# Reading a minibinder interface, one side chain at a time

The target is an MSP domain-containing protein from Spirurina.

Target sequence: MKKRKMLTVQPRAVQIHASGGTNVHKLVNTSMARLAFKIKSTNNNEYRFKPIYGFIEPQSIHPIVIRKLPGEIREDTFIIQYAEVTADCTDPKAPFKIDALQGEIIVYAHSV

Starting minibinder: DNEPFDEGYEPSSKEFTEYMVSLYKKVRDRVENQGMSPGDALLEVVKETGELEDFKEWFRDEDEIKKFGKQFYKIMKEVKKFEDKLENQ

Modelled complex:
């Protein structure tokens, strides 16, 4: 609660078969600021993301794809970090190297 | 904190988005002009573009591609609608 909400993800929850599957979600930038984002996971062995980093223009939507590789039924957590950047920023990783975050979204994944 | 598996720096999320928009336009054409479902349309497009084998590395079967196609169409329709608003400002 220490930072204003600028980014949401829809659907917020991830439910994918433990034997594998792929979902598309949208990141929604509800702010007037340009954002950079980074996706983190507690289970890098079984989940893949495209893209892992990126930019989202003000009041814009960016698709992300989440892939589950075959594995055991379990619960995992993704964190989508975001930071405000200037229009001339060319490296979406830069804010996260200096820990200049505006906020985070916690996403729960449940394999079935 | 665990980081996602890093297969190398992707050239840009812009290139990914441009690819997704291009794919969406082809799917939309079939949905709007041929009355296809988004799932069937995506499957047809990836077969025609020669991408089916690449998609099979990500999906277990054609039904999963069709399921993805439904989600894909809904989300990319919103993405494209927003892009059109910006171009008209």
């Amino acid at each position: 609660m220490k930072k204003r909400k600028m980014l949401t993800v829809q659907p917020r929850a991830v439910q994918i078969h433990a034997s594998g599957g792929t979902n598309v979600h949208k990141l929604v930038n509800t702010s007037m600021a340009r954002l950079a984002f980074k996706i983190k996971s507690t289970n890098n062995n079984e989940y893949r993301f495209k893209p892992i980093y990126g930019f989202i223009e003000p009041q814009s939507i960016h698709p992300i794809v989440i892939r589950k590789l075959p594995g055991e039924i379990r619960e995992d957590t993704f964190i989508i970090q975001y930071a405000e950047v200037t229009a001339d920023c060319t490296d979406p990783k830069a804010p996260f190297k200096i820990d200049a975050l505006q906020g985070e979204i916690i996403v729960y994944a449940h394999s079935v | 904190d665990n980081e996602p598996f890093d297969e190398g720096y992707e050239p840009s999320s812009k290139e990914f988005t441009e690819y997704m928009v291009s794919l969406y336009k082809k799917v939309r054409d079939r949905v709007e002009n041929q009355g296809m479902s988004p799932g069937d349309a995506l499957l047809e497009v990836v077969k025609e573009t020669g991408e089916l084998e690449d998609f099979k590395e990500w999906f277990r079967d054609e039904d999963e591609i069709k399921k993805f196609g439904k989600q894909f169409y809904k989300i990319m329709k919103e993405v494209k609608k927003f892009e059109d608003k910006l171009e008209n400002q």

Every structure and binding outcome here is a computational prediction, not an assay result.

## 1. F16E

Binder Phe16, in helix 1, rests against target Lys50, Pro51, Pro63 and Val65. Does predicted binding survive F16E intact?

Result: No, it weakens, and the start remains the running best. The candidate cannot be placed reliably on the target, but a charged glutamate probably suits this largely nonpolar patch poorly.

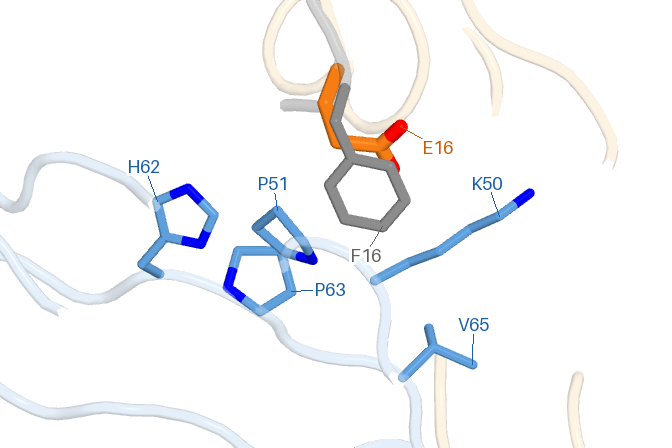
F16E overlaid on the earlier pose, with the old side chain gray, the new one orange, and target Lys50, Pro51, His62, Pro63 and Val65 blue. In every panel, a dashed line is a polar contact in that particular model; some don't hold up in repeat predictions, and the text doesn't count them.

## 2. F59N

Binder Phe59, in the loop after helix 3, leans on target Thr22. Compared with the running best, does F59N improve predicted binding?

Result: Yes, greatly, and the change is kept. Asn59 touches target Gly21 and hydrogen-bonds to Thr22's backbone and side chain. Binder Trp58 and Arg60 also gain backbone-to-backbone hydrogen bonds with target Gly21 and Gly20. The smaller, polar residue seems to let the two backbones pair.

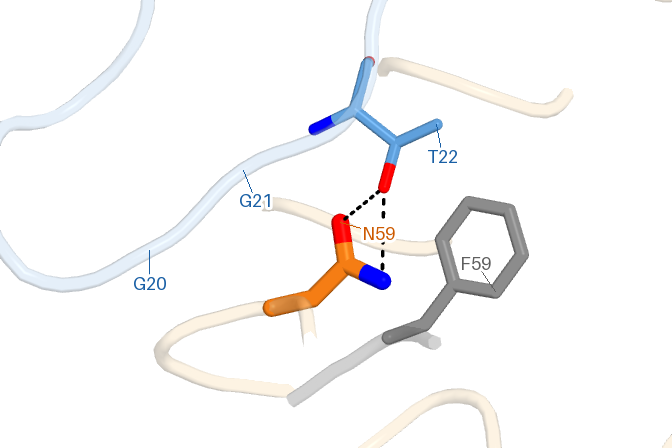
F59N beside target Gly20, Gly21 and Thr22.

## 3. R60K

Besides that backbone bond, binder loop residue Arg60 touches target His17 and Ser19 and hydrogen-bonds to the histidine. Is R60K worth pursuing for binding?

Result: Yes, it is predicted to bind better and is carried forward. Lys60 keeps everything except the hydrogen bond to His17, while binder Trp58 reaches target Lys68. Lysine's slimmer tip may fit more easily here.

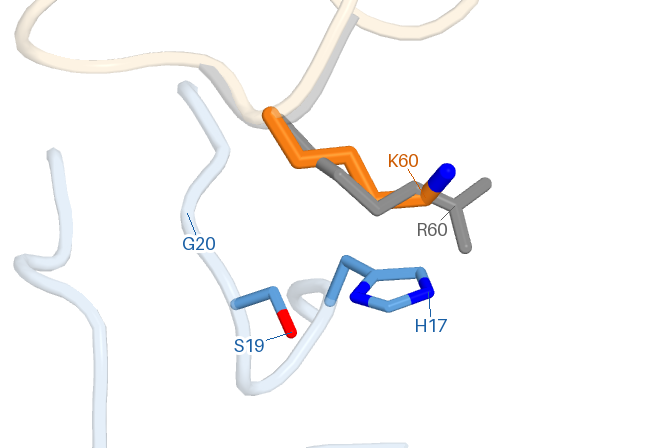
R60K with target His17, Ser19 and Gly20.

## 4. F16M

Back in helix 1, binder Phe16 spans target Lys50, Pro51, Pro63 and Val65. Any binding penalty from F16M?

Result: Yes, a large predicted penalty, so Phe16 stays. Methionine holds on to target Lys50 and Pro51 but loses Pro63 and Val65. Being nonpolar is apparently not enough: the patch seems to need a broad, rigid ring.

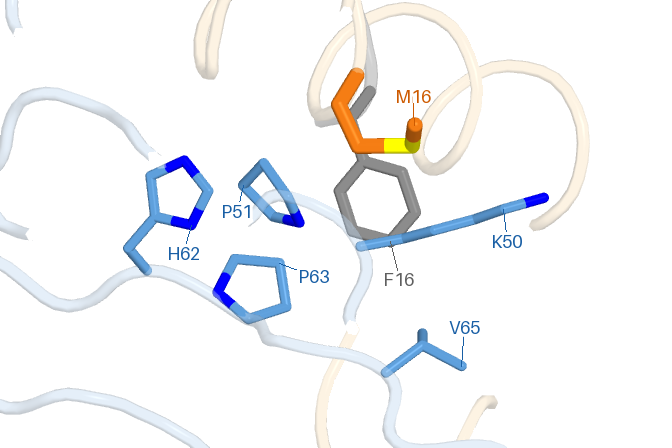
F16M among target Lys50, Pro51, His62, Pro63 and Val65.

## 5. N59I

The binder's loop residue Asn59 touches target Gly21 and hydrogen-bonds to Thr22. Does N59I confer improved recognition of the target?

Result: No, modelled recognition worsens sharply, and the change is dropped. Ile59 only grazes target Thr22, and binder Trp58 loses its backbone bond to target Gly21. The likely cause is that isoleucine's side chain cannot form hydrogen bonds.

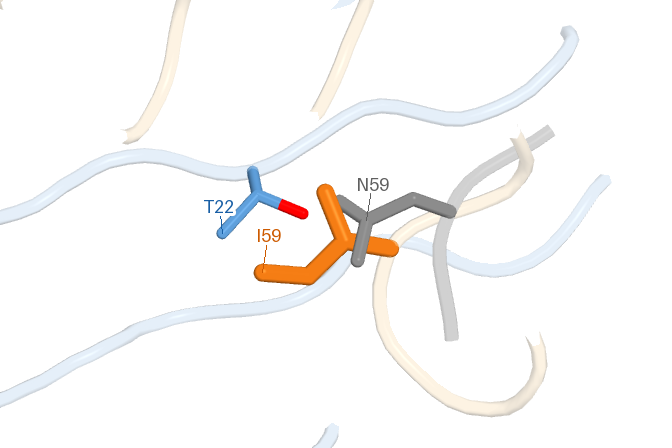
N59I near target Thr22, with the old binder overlaid on the new pose.

## 6. F5W

In the running best, Phe5 of the binder's opening loop just brushes target Asn44. Does predicted binding survive F5W intact?

Result: No, it weakens, so Phe5 remains. Trp5 lies against target Arg48, Phe49 and Ile52, while binder Trp58 loses target Lys68. The larger ring touches more of the target, and the contacts do not clearly explain the decline.

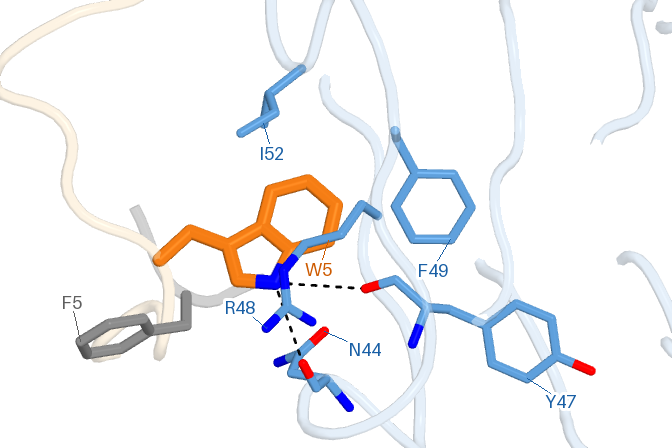
F5W with target Asn44, Tyr47, Arg48, Phe49 and Ile52.

## 7. E64S

Binder Glu64, in helix 4, makes glancing contact with target His17, Gly20 and Gly21. Does the E64S candidate bind better than the running best?

Result: No, predicted binding declines steeply, and Glu64 stays. Ser64 has no lasting target contact, and binder Trp58 shifts, losing its backbone bond to target Gly21. Glutamate may help position the neighboring binder loop despite touching so little.

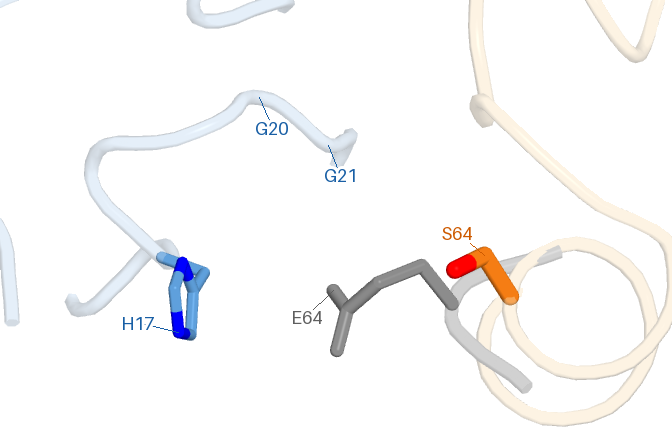
E64S near target His17, Gly20 and Gly21.

## 8. N59T

Binder Asn59 ties that loop to target Gly21 and Thr22. Is N59T, which substitutes another small polar residue, worth pursuing?

Result: No, it is predicted to bind far worse and is set aside. Thr59 skims target Thr22 without the hydrogen bonds. Asparagine's amide probably offers a bonding geometry that phenylalanine, isoleucine and threonine all lack.

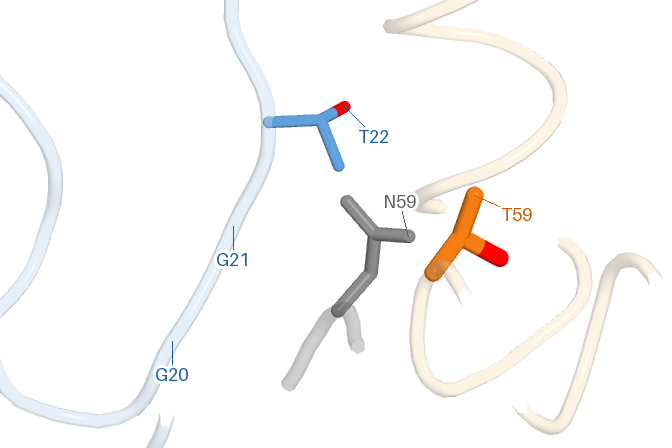
N59T beside target Gly20, Gly21 and Thr22.

## 9. Q71M

Binder Gln71, in helix 4, contacts target Asn23 and hydrogen-bonds to the backbone of Val24. Any binding penalty from Q71M?

Result: Yes, a penalty is predicted, so Gln71 is retained. Met71 still meets target Asn23 but loses the hydrogen bond. An exposed strand backbone likely favors a polar partner over a similarly sized nonpolar one.

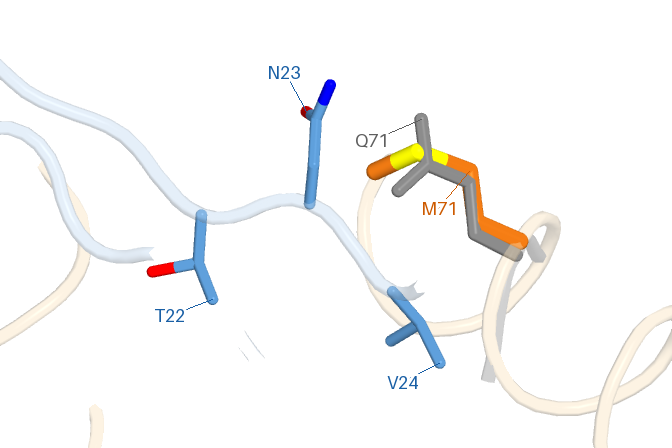
Q71M alongside target Thr22, Asn23 and Val24.

## 10. F82A

Farther along helix 4, binder Phe82 sits against target Gln59 and Ser60. Does F82A confer improved recognition?

Result: Yes, computed recognition improves, making this the running best. Ala82 contacts target Ile61, and binder Leu86 now reaches target Glu57. Removing the ring may let this end of the helix settle closer.

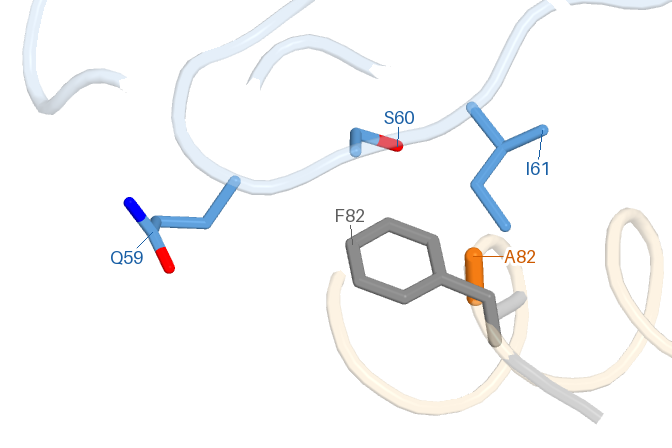
F82A with target Gln59, Ser60 and Ile61.

## 11. V79L

Binder Val79, a helical turn earlier, rests on target Pro63. Does predicted binding survive V79L intact?

Result: No, it weakens greatly, and Val79 stays. Leu79 touches both Ile61 and Pro63 on the target, but binder Leu86 loses target Glu57. The longer side chain may prop the helix away from the surface.

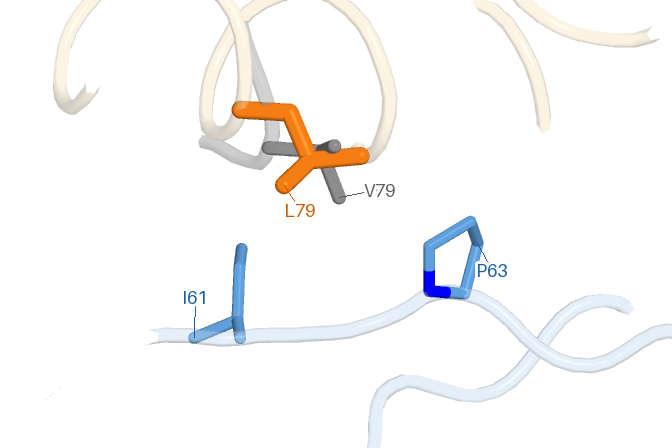
V79L against target Ile61 and Pro63.

## 12. E83V

Binder Glu83, also in helix 4, has no consistent contact with the target. Does E83V improve on the running best?

Result: Yes, predicted binding improves, and the change is kept. Val83 makes no consistent contact either, so the interface does not explain the gain. An indirect effect of removing the charge is one possibility.

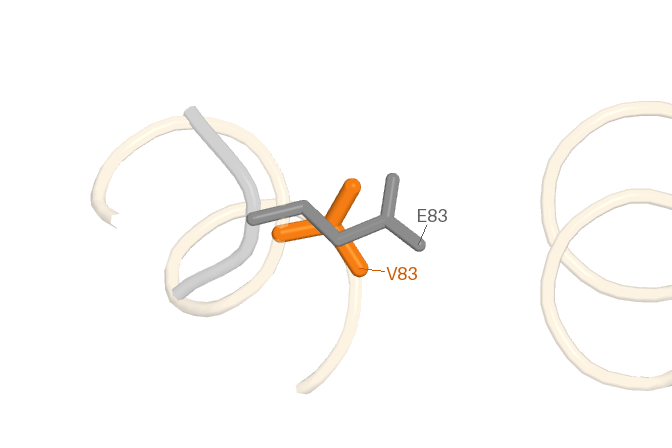
E83V, with no target residue close enough to draw.

## 13. E3D

In the binder's opening loop, Glu3 forms a salt bridge with target Lys38, and its backbone hydrogen-bonds to target Asn44. Is E3D worth pursuing?

Result: Not for predicted binding, which is about unchanged, so Glu3 stays. The shorter Asp3 loses both interactions, while binder Tyr9's backbone gains a hydrogen bond to target Lys50. Either that compensates, or the original contacts contribute little.

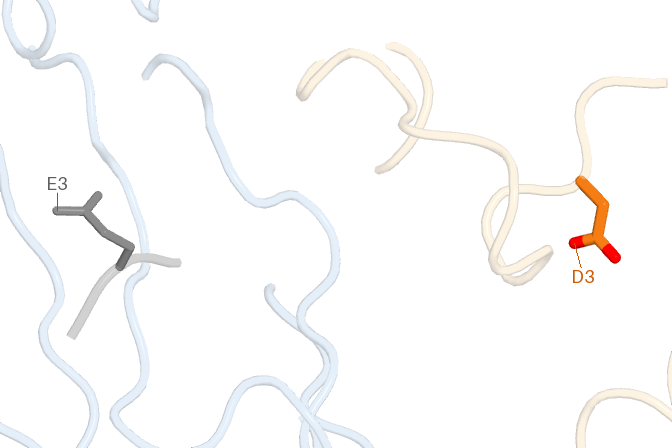
E3D, with the old binder overlaid on the new pose and no target residue close enough to draw.

## 14. E64Q

Glu64 in the binder's helix 4 now rests against target His17. Any binding penalty from E64Q?

Result: Yes, there is a predicted penalty, and the change is dropped. Gln64 only brushes target His17, binder Lys60 loses that histidine, and binder Asn59 loses target Gly21. Glutamine preserves length but not charge, and serine preserves neither, suggesting that both matter.

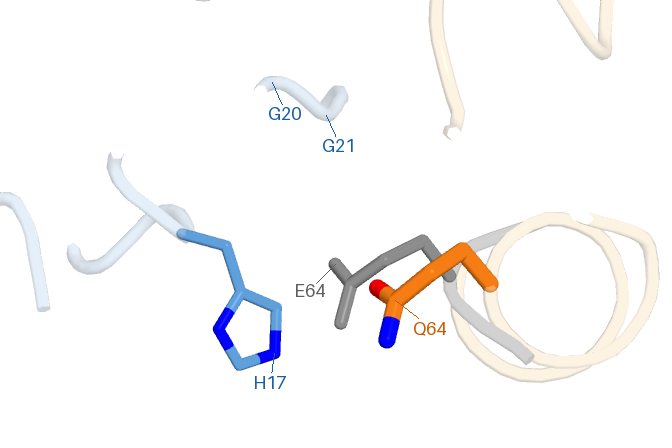
E64Q near target His17, Gly20 and Gly21.

## 15. T17D

Binder Thr17, in helix 1, hydrogen-bonds to target His62. Does T17D confer improved recognition?

Result: No, modelled recognition worsens, so Thr17 remains. Asp17 keeps the bond, but binder Ser13 loses its contact with target Gly54 and its hydrogen bonds to Phe55 and His62. The cost probably comes from disturbing this neighbor.

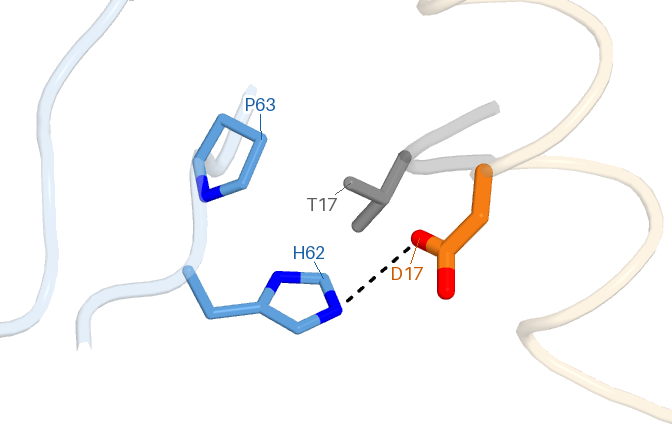
T17D beside target His62 and Pro63.

## 16. N88Q

Binder Asn88, at the tip of helix 4, makes no lasting target contact. Does predicted binding survive N88Q intact?

Result: Yes, essentially intact, though with no gain the running best stands. Gln88 also stays clear of the target, as might be expected of a conservative change outside the interface.

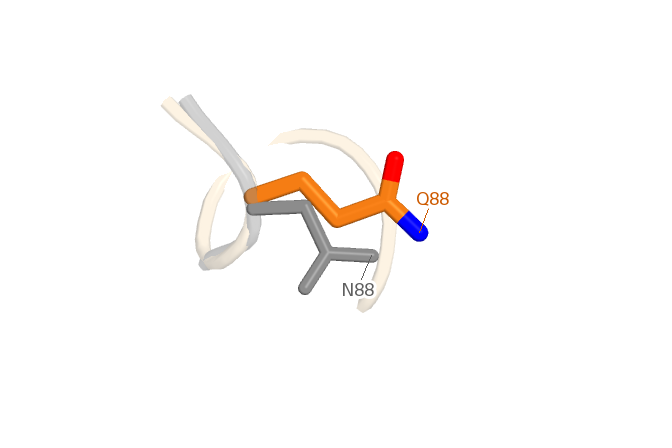
N88Q, with no target residue near enough to show.

## 17. A82H

Ala82 in the binder's helix 4 touches target Ile61. Compared with the running best, does A82H improve binding?

Result: No, predicted binding declines, and Ala82 stays. His82 contacts target Ser60 and Ile61 and hydrogen-bonds to the serine, yet binder Leu86 loses target Glu57. As with phenylalanine, a ring here may hold the helix end away.

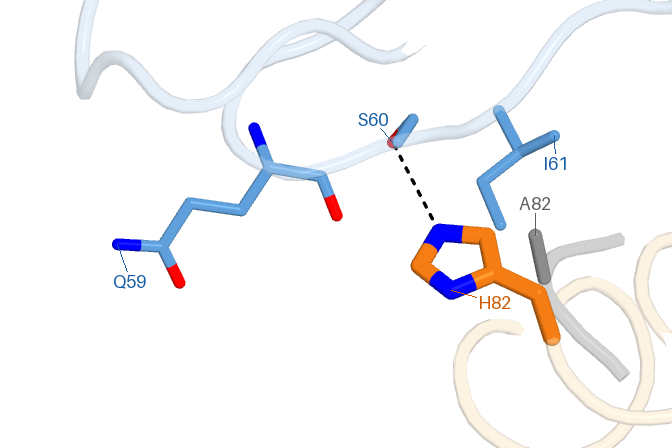
A82H with target Gln59, Ser60 and Ile61.

## 18. E78Q

Binder Glu78, in helix 4, lightly touches target Lys26 and Ile61. Is E78Q worth pursuing?

Result: Not for binding, which is predicted to be about the same, so Glu78 stays. Gln78 hydrogen-bonds to target Lys26, perhaps replacing a loose charge attraction with something of similar value.

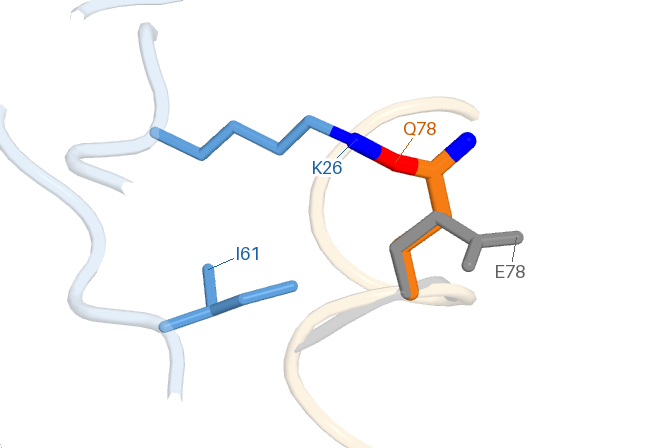
E78Q near target Lys26 and Ile61.

## What this target wants from a binder

The best design combines F59N, R60K, F82A and E83V. It is predicted to bind far better than the start, with a confidently modelled interface.

Final sequence: DNEPFDEGYEPSSKEFTEYMVSLYKKVRDRVENQGMSPGDALLEVVKETGELEDFKEWNKDEDEIKKFGKQFYKIMKEVKKAVDKLENQ

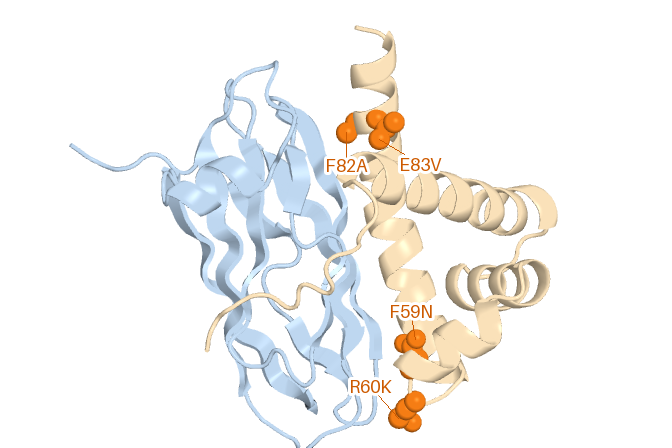
The final complex, with the target pale blue, the binder pale orange, and side chains that differ from the start as orange spheres.

The predictions favor a binder whose backbone at Trp58 and Lys60 pairs with target Gly21 and Gly20. Between those binder residues, asparagine at 59 supplies hydrogen bonds to target Thr22 and outperforms every alternative tried. Nearby in the binder, lysine is preferred to arginine at 60, a long acidic side chain at 64, and glutamine at 71 for bonding to the backbone of target Val24.

On the target's nonpolar patch around Pro51, Pro63 and Val65, they favor an aromatic ring at binder position 16 and a compact valine at 79, with binder Ser13 and Thr17 hydrogen-bonding alongside. Toward the end of helix 4, a small alanine suits position 82, and valine beats glutamate at 83 for reasons that remain unclear. Binder positions 3, 78 and 88 tolerate the conservative changes tried.

The predictions argue against giving up the binder's ring at 16, its amides at 59 and 71 or its charge at 64, and against aspartate at 17. They also disfavor extra bulk at 5, 79 and 82, where larger side chains touch more of the target yet weaken predicted binding.